# Antibody Fv variants against the POLO box domain of Giardia PLK

Target, the POLO box domain of the Giardia intestinalis serine/threonine-protein kinase PLK: FLKKWKLYDDGTLCLLFNTKVFQVNFADHSKVVVAHRSVTFMSEKREIYTYPSEYLKDDRFSFKELRRRVDRARKYYEIIKA

Starting antibody Fv: VH: QVQLVQSGAEVKKPGASVKVSCKAFGYTFTENNIHWVRQAPGQGLEWVGWINPETGDTKYAQKFQGRVTMTRDTSISTAYMELSRLRSDDTAVYYCARAGSLLFSEALDVWGQGTMVTVSS VL: DIQMTQSPSSVSASVGDRVTIACRASQDILLSLNWYQQRPGKAPQLLIYAATSLQSGVPSRFSGSGSGTDFTLTINSLQPEDFATYYCQQDYSKPLTFGGGTKLEIK

The two are predicted to dock like this:
């Protein structure tokens, strides 16, 4: 279930479900969903990409925009979990 | 209680191989990545590599690439590290460690007791 | 690879002292910094994850601060059991890399 949420003035919405899932709906209508073992990105064109979480820490992984989105999500996560 | 229990100390000659086991207790083995970290006598900690026990995917530090193989047997909740073509500078304590279930994190929250591997001529 | 530099390599202190240990990353790692304690003859133990978060069971005299490239572990009011070696470690990208360690010795 939804544990915490915050809506920012720029339209960014953060959703913290129990301790295992964190979702950010960015102002540009794209989304990232971070779970323990997977990360899902939905683009503003509703294209969906799901990867194992460990791929983001692998230098062979080429989806750099996803890494940037996840880094932004972490900043929100650290604020909201407190 | 979450615990990682490693196989016993090994003494090997240069050129041999060693296989260290790491049995997990008290959690679902496939939920968390297992890392291997070594420590030469009087030295610091050095990451050897990692395995995803669910998929079997691995990554190794560059210096071990081609000499190390990490595997697991999910039926007995056990991870393995095999290091081949041993050299005297491979003498170290080898630890397995579990990455916790934290978002965004690979912090190693549970460590095995260590396995001393001695390589001597 | 991300290099982690710890300073000092050793420090002598007395029970009750406040000690700080520094760790610097060769690139921005955000909050992806962990601290471990290793007592002589024992496996390392996680103290702090995500730069500032205290692991369960760790005394509150330990604290972590910093983000980006510069991080600090602080031990307030040293206790006899705190004399150990301390390692920082980044988990931003593989390979995971450790600092060289800081040995905390009794004065």

The site combined a largely hydrophobic patch with a charged rim. Strand residues F22, V34 and A35 and helical residues V70, A73 and Y77 formed the patch. Around it lay K20, the loop residues H36 and R37, the stretch from E54 to D59, and charged helical residues from R67 to K81.

Antibody residues are labelled HC (heavy chain) or LC (light chain), and unlabelled residues belong to the target. Numbering runs sequentially along each chain and follows no antibody scheme. All structures and effects on binding described here were computed, not measured. Each variant was built on the running best, initially the starting design, and compared with it.

## 1. HC position 57

Mutation of D to N at HC position 57, in CDR-H2, was predicted to be tolerated. The aspartate had lain near the similarly charged E54, whereas the neutral asparagine formed a hydrogen bond with it. HC F104 also gained a backbone hydrogen bond to K57, while LC Y92 stopped packing against D71. Removing the apparent repulsion brought no net benefit, and the starting design was kept.

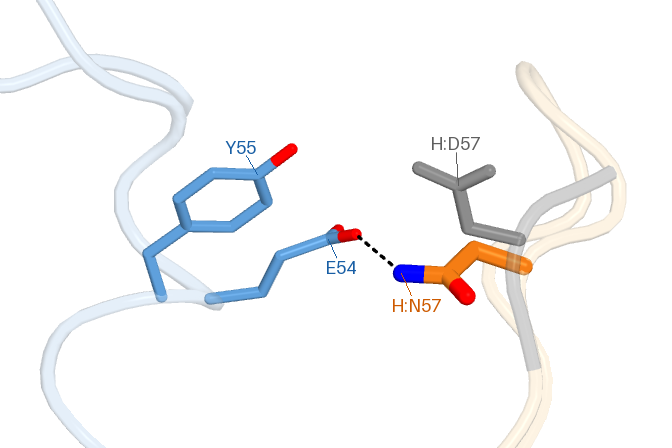
D to N at HC position 57 beside E54 and Y55, with the old side chain in gray, the new one in orange and target residues in blue. Dashes in these pictures mark polar contacts in a single prediction; the text follows the consensus of the predictions, so the two can differ.

## 2. LC positions 31 and 91

Combining L to Y at LC position 31 with D to S at LC position 91 was predicted to be severely damaging. LC L31, in CDR-L1, had rested against E78, and LC D91, in CDR-L3, had made a backbone hydrogen bond to K57. The variant could not be placed reliably on the target, so its contacts offered no explanation and neither mutation could be singled out. The pair was discarded.

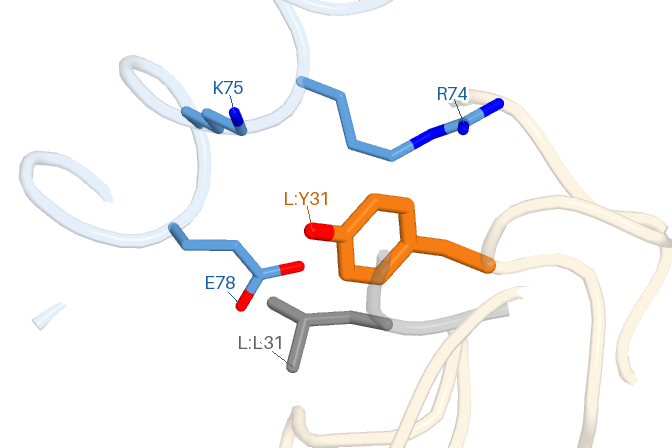
L to Y at LC position 31, with target residues R74, K75 and E78.

## 3. LC positions 32 and 93

Together, S to G at LC position 32 and S to L at LC position 93 were predicted to improve binding. In CDR-L1, glycine gave up the serine's hydrogen bond to R74. In CDR-L3, leucine packed against K57 and D59, where serine had only grazed K57. HC F104 gained a backbone hydrogen bond to K57, although HC E31 lost one to H36 and HC K59 lost its salt bridges with D58 and D59.

The added packing may have outweighed the lost polar contacts, but the mutations were not tested separately. Both were carried forward in the new running best.

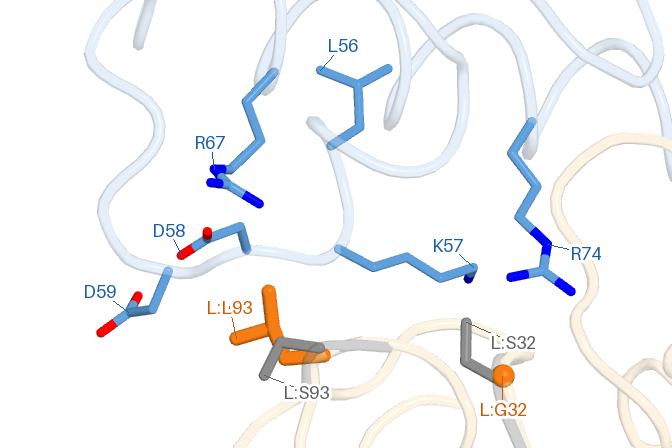
S to L at LC position 93 and S to G at LC position 32, with target residues including K57, D59 and R74.

## 4. HC position 104

Changing F to A at HC position 104, in CDR-H3, was predicted to weaken binding greatly. The phenylalanine had lain against F22, V34, V70, A73, R74 and Y77, spanning strand and helix. Alanine kept the backbone hydrogen bonds to K57 and R74 but none of this packing, probably because a methyl group left the hydrophobic patch unfilled. New contacts from HC E31 to K20 and H36 did not compensate, and phenylalanine was retained.

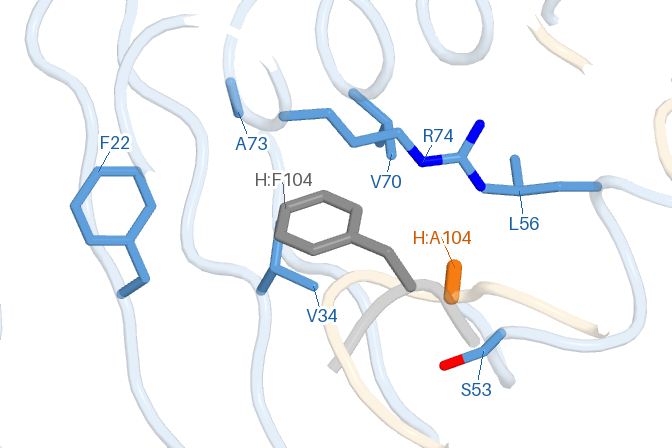
F to A at HC position 104, with target residues including F22, V34, V70, A73 and R74.

## 5. HC positions 101 and 106

The CDR-H3 pair of S to D at HC position 101 and E to Q at HC position 106 was expected to hurt. HC S101 had packed against H36, whereas the aspartate lay against K20 and formed a salt bridge with it. HC E106 had rested on K57, which the glutamine hardly reached. Losing the H36 contact or the negative charge beside K57 may have cost more than the new salt bridge supplied. Neither mutation was kept.

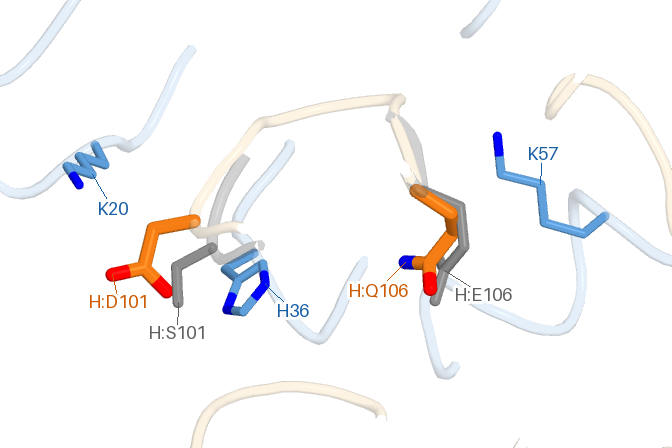
S to D at HC position 101 and E to Q at HC position 106, with K20, H36 and K57.

## 6. HC position 102

Mutation of L to E at HC position 102 was predicted to strengthen binding. This CDR-H3 leucine had made only marginal contact with H36. Glutamate packed against Y77, formed a hydrogen bond with it and made a salt bridge with K81. Engaging this helix from a previously underused position probably explained the gain, despite the nearby negative charge of E78. The variant became the running best.

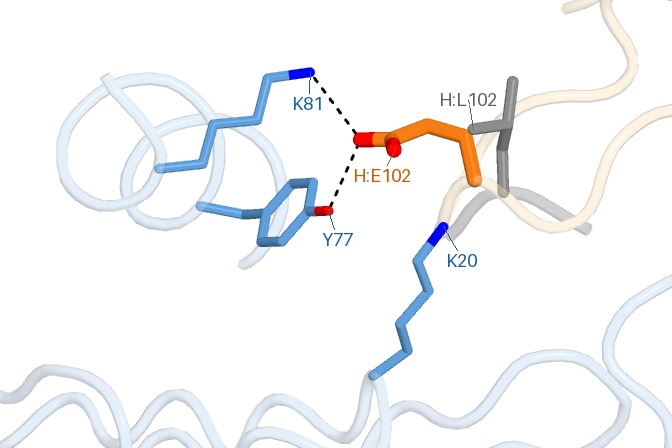
L to E at HC position 102, with K20, Y77 and K81.

## 7. HC position 57

With D to H at HC position 57, predicted binding was essentially unchanged. Like asparagine, histidine replaced the close approach of like charges with a hydrogen bond to E54. Meanwhile, HC N52 lost its hydrogen bond to R37, and HC S101 its packing against H36. The two substitutions suggested that the aspartate was no great liability, and it stayed.

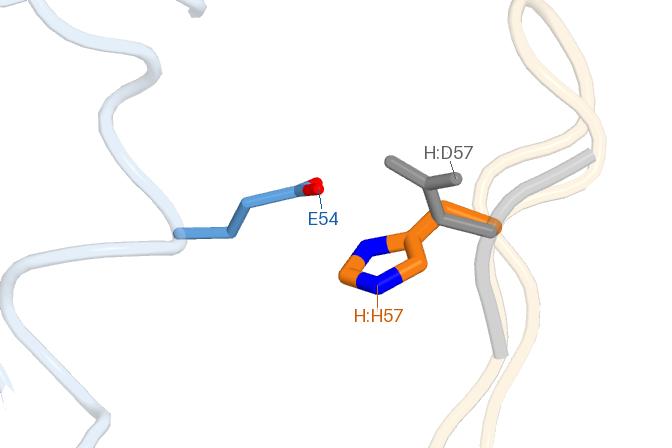
D to H at HC position 57, beside target residue E54.

## 8. HC position 102 and LC position 94

A variant carrying E to Y at HC position 102 and K to A at LC position 94 was predicted to be tolerated. Tyrosine lost the glutamate's contacts with Y77 and K81 and merely brushed H36. In CDR-L3, alanine kept the main-chain hydrogen bond with K57 but lost the lysine's packing.

New hydrogen bonds from HC N32 to H36 and from the HC T58 backbone to R60 may have compensated, though the contacts did not fully explain the result. The K81 salt bridge appeared dispensable in this combination. The running best was unchanged.

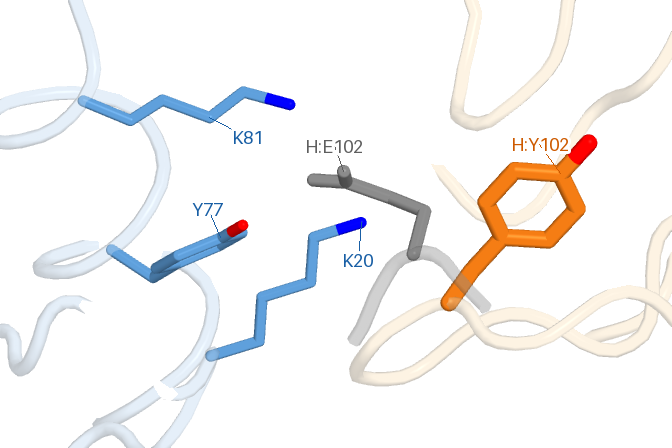
E to Y at HC position 102, with K20, Y77 and K81.

## 9. LC position 93

Changing L to R at LC position 93 was expected neither to help nor to hurt. Leucine had packed against K57 and D59. Arginine lay against K57 and R67 and formed a hydrogen bond to the L56 backbone, while HC K59 regained its salt bridge with D59. Placing a positive charge near R67 may have offset these additions, and leucine was kept.

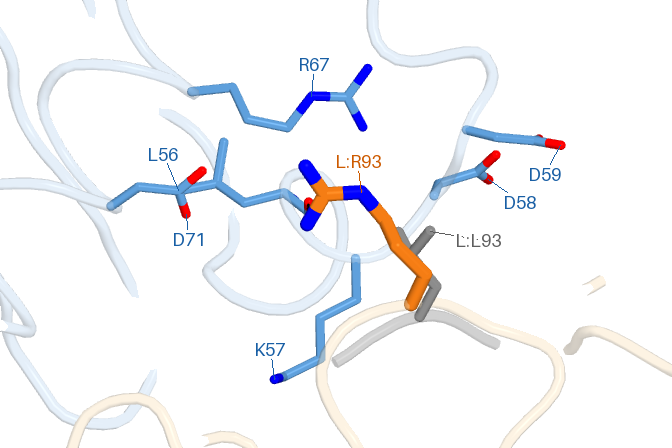
L to R at LC position 93, with target residues including L56, K57, D59 and R67.

## 10. HC position 31

The conservative mutation of E to D at HC position 31, in CDR-H1, was predicted to be neutral. Both residues formed hydrogen bonds to H36 and R37 through their backbone, which probably explained why shortening the side chain mattered little. The mutation was not carried forward.

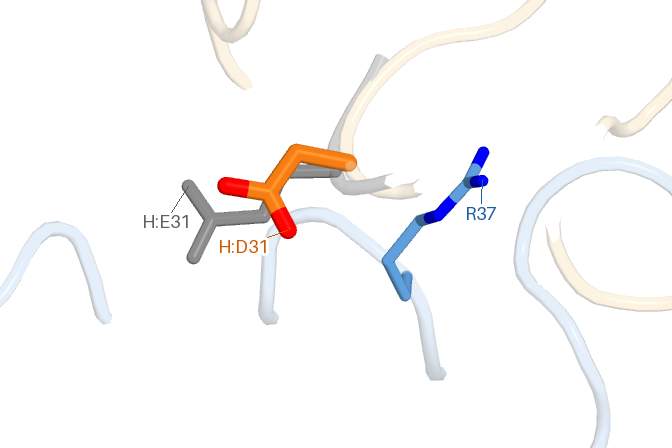
E to D at HC position 31, beside R37.

## 11. LC position 93

Mutating L to Q at LC position 93 left predicted binding about the same. Glutamine made only glancing contact with K57, D59 and R67 in place of the leucine's packing. Elsewhere, HC K59 paired with D59 and LC L30 reached K75, while LC S53 lost its hydrogen bond to K81. Leucine stayed, but its packing appeared replaceable, which cautioned against crediting it alone for variant 3.

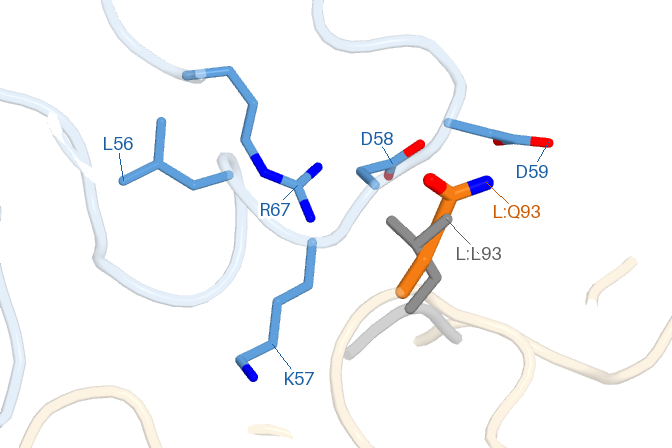
L to Q at LC position 93, with L56, K57, D58, D59 and R67.

## 12. LC positions 53 and 94

Pairing S to D at LC position 53 with K to L at LC position 94 was predicted to be tolerated. In CDR-L2, aspartate turned the serine's hydrogen bond to K81 into a salt bridge but also approached E78, so attraction and repulsion may have cancelled. Leucine preserved the lysine's packing and main-chain hydrogen bond with K57. Neither mutation was adopted.

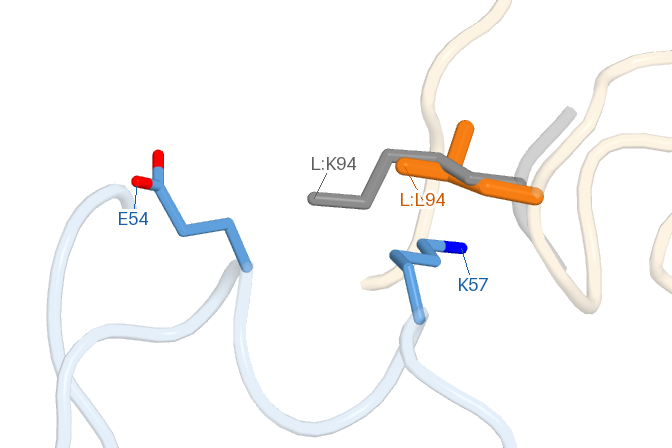
K to L at LC position 94, with target residues E54 and K57.

## 13. LC position 53

For S to T at LC position 53, no appreciable change in binding was predicted. Threonine lost the hydrogen bond to K81 and only skimmed that residue and E78, while HC L103 gained packing against H36. The serine's bond thus seemed to contribute little, as is common for polar contacts that compete with water. The running best stood.

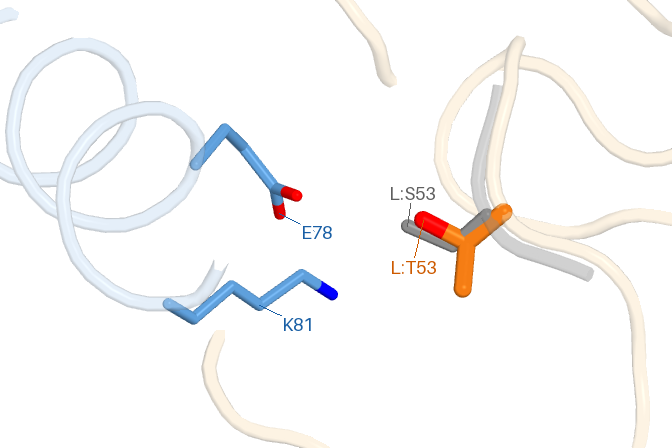
S to T at LC position 53, with E78 and K81.

## 14. HC positions 31 and 102

The combination of E to D at HC position 31 and E to K at HC position 102 was predicted to impair binding. HC D31 kept the backbone hydrogen bonds to H36 and R37. HC K102 lost the glutamate's interactions with Y77 and K81 and found no stable partner. Its neighbours also loosened, with HC L103 leaving K20 and V34, and HC F104 leaving F22.

Because the aspartate alone had been neutral in variant 10, the lysine was the likely cause, perhaps through repulsion from K81. The variant was rejected.

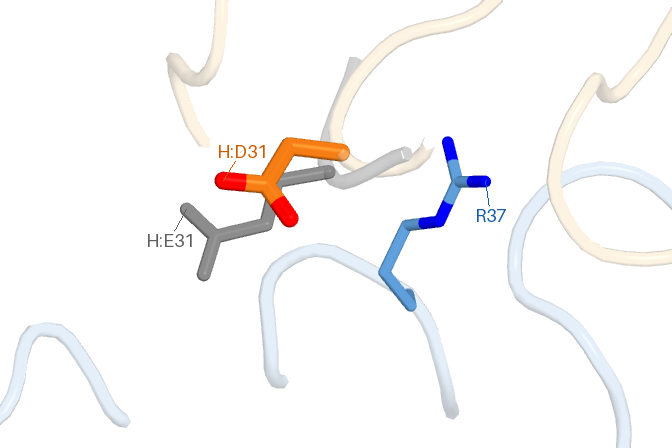
E to D at HC position 31, shown with R37.

## 15. HC position 103

Mutation of L to F at HC position 103, in CDR-H3, was predicted to be damaging. Leucine had fitted against K20, V21, V34, A35 and Y77. Phenylalanine kept most of these partners, exchanging A35 for F22, but HC S101 lost its packing against H36 and HC E31 lost its backbone hydrogen bond to that residue. The larger, rigid ring may have suited the space less well than a branched side chain. Leucine was retained.

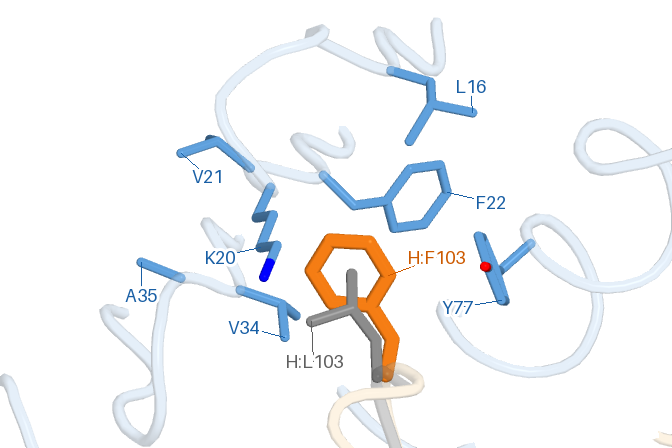
L to F at HC position 103, with target residues including K20, V21, F22, V34, A35 and Y77.

## 16. HC position 30

Changing T to L at HC position 30, in CDR-H1, was expected to make little difference. Threonine and leucine each made a backbone hydrogen bond to R37, so the side chain probably played little part at the interface. The running best remained as it was.

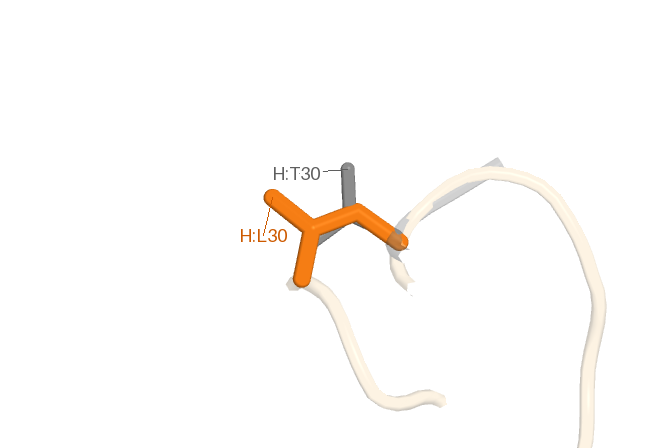
T to L at HC position 30, with no target residue near enough to be drawn.

## 17. LC position 31

On its own, L to Y at LC position 31 was predicted to be slightly advantageous. Tyrosine kept the leucine's packing against E78 and extended it to K75, plausibly because a broad ring can cover the aliphatic parts of both side chains. The mutation was carried forward.

The large predicted loss in variant 2 therefore more likely arose from serine at LC position 91, or from the pairing. This remained uncertain, because the running best had since changed, including at the adjacent LC position 32.

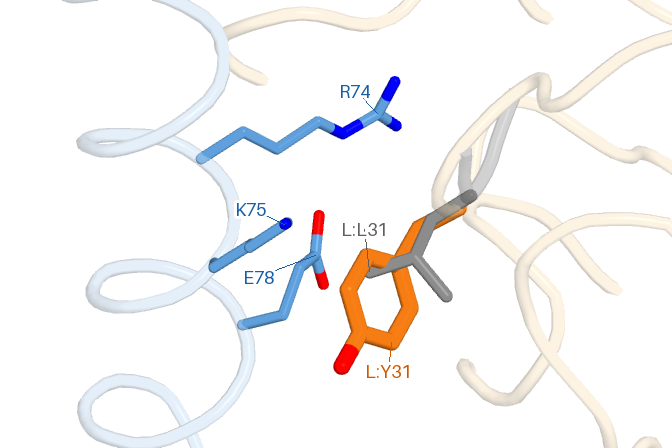
L to Y at LC position 31, shown with R74, K75 and E78.

## 18. HC position 104

Mutation of F to Q at HC position 104 was predicted to impair binding severely. Phenylalanine had covered the hydrophobic patch and made backbone hydrogen bonds to K57 and R74. With glutamine, no dependable arrangement of the complex emerged, so new contacts could not be assigned. Taken with the alanine result, this suggested a need for a large nonpolar side chain, and the mutation was discarded.

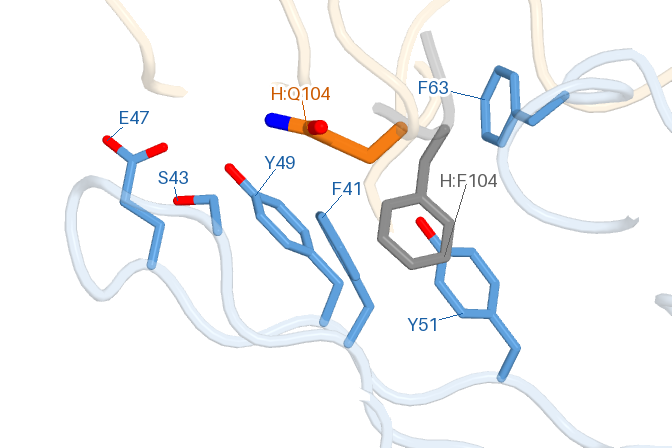
F to Q at HC position 104, with the earlier binder superposed on the variant's pose and target residues F41, S43, E47, Y49, Y51 and F63 drawn.

## The final design

Variant 17 was the best design overall and was predicted to bind far better than the start, with a confidently modelled interface. It carried L to E at HC position 102, L to Y at LC position 31, S to G at LC position 32 and S to L at LC position 93.

Final sequence: VH: QVQLVQSGAEVKKPGASVKVSCKAFGYTFTENNIHWVRQAPGQGLEWVGWINPETGDTKYAQKFQGRVTMTRDTSISTAYMELSRLRSDDTAVYYCARAGSELFSEALDVWGQGTMVTVSS VL: DIQMTQSPSSVSASVGDRVTIACRASQDILYGLNWYQQRPGKAPQLLIYAATSLQSGVPSRFSGSGSGTDFTLTINSLQPEDFATYYCQQDYLKPLTFGGGTKLEIK

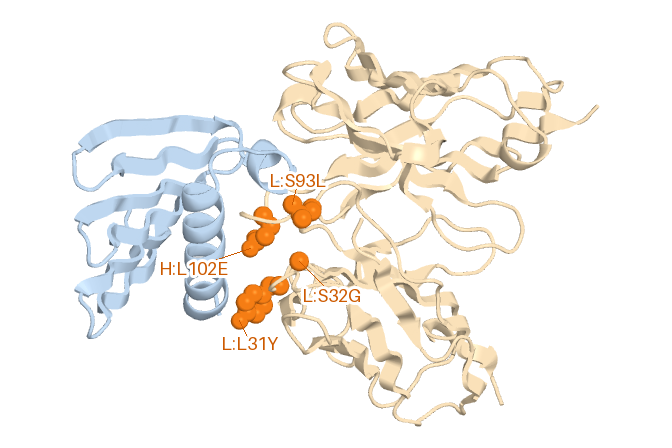
The final complex, with the target in pale blue, the antibody in pale orange and side chains that differ from the start as orange spheres.

## What the predictions favored

The predictions favored an interface centred on CDR-H3, with phenylalanine at HC position 104 covering the hydrophobic patch and leucine at HC position 103 fitted beside it. At HC position 102 they favored glutamate, directed toward Y77 and K81, although tyrosine was tolerated in one paired variant. On the light chain, tyrosine at position 31 added a little against K75 and E78, and glycine at position 32 with leucine at position 93 helped as a pair.

The rim allowed more freedom. HC positions 30 and 31 and LC position 94, which formed hydrogen bonds through the backbone, accepted other side chains. So did HC position 57 and LC positions 53 and 93, where a new hydrogen bond or salt bridge was not enough to improve predicted binding.

The predictions disfavored a small or polar residue at HC position 104, phenylalanine at HC position 103 and, most likely, a positive charge at HC position 102. Less certainly, since these residues were changed only in pairs, they favored leaving HC S101 against H36, and the acidic HC E106 and LC D91 beside K57.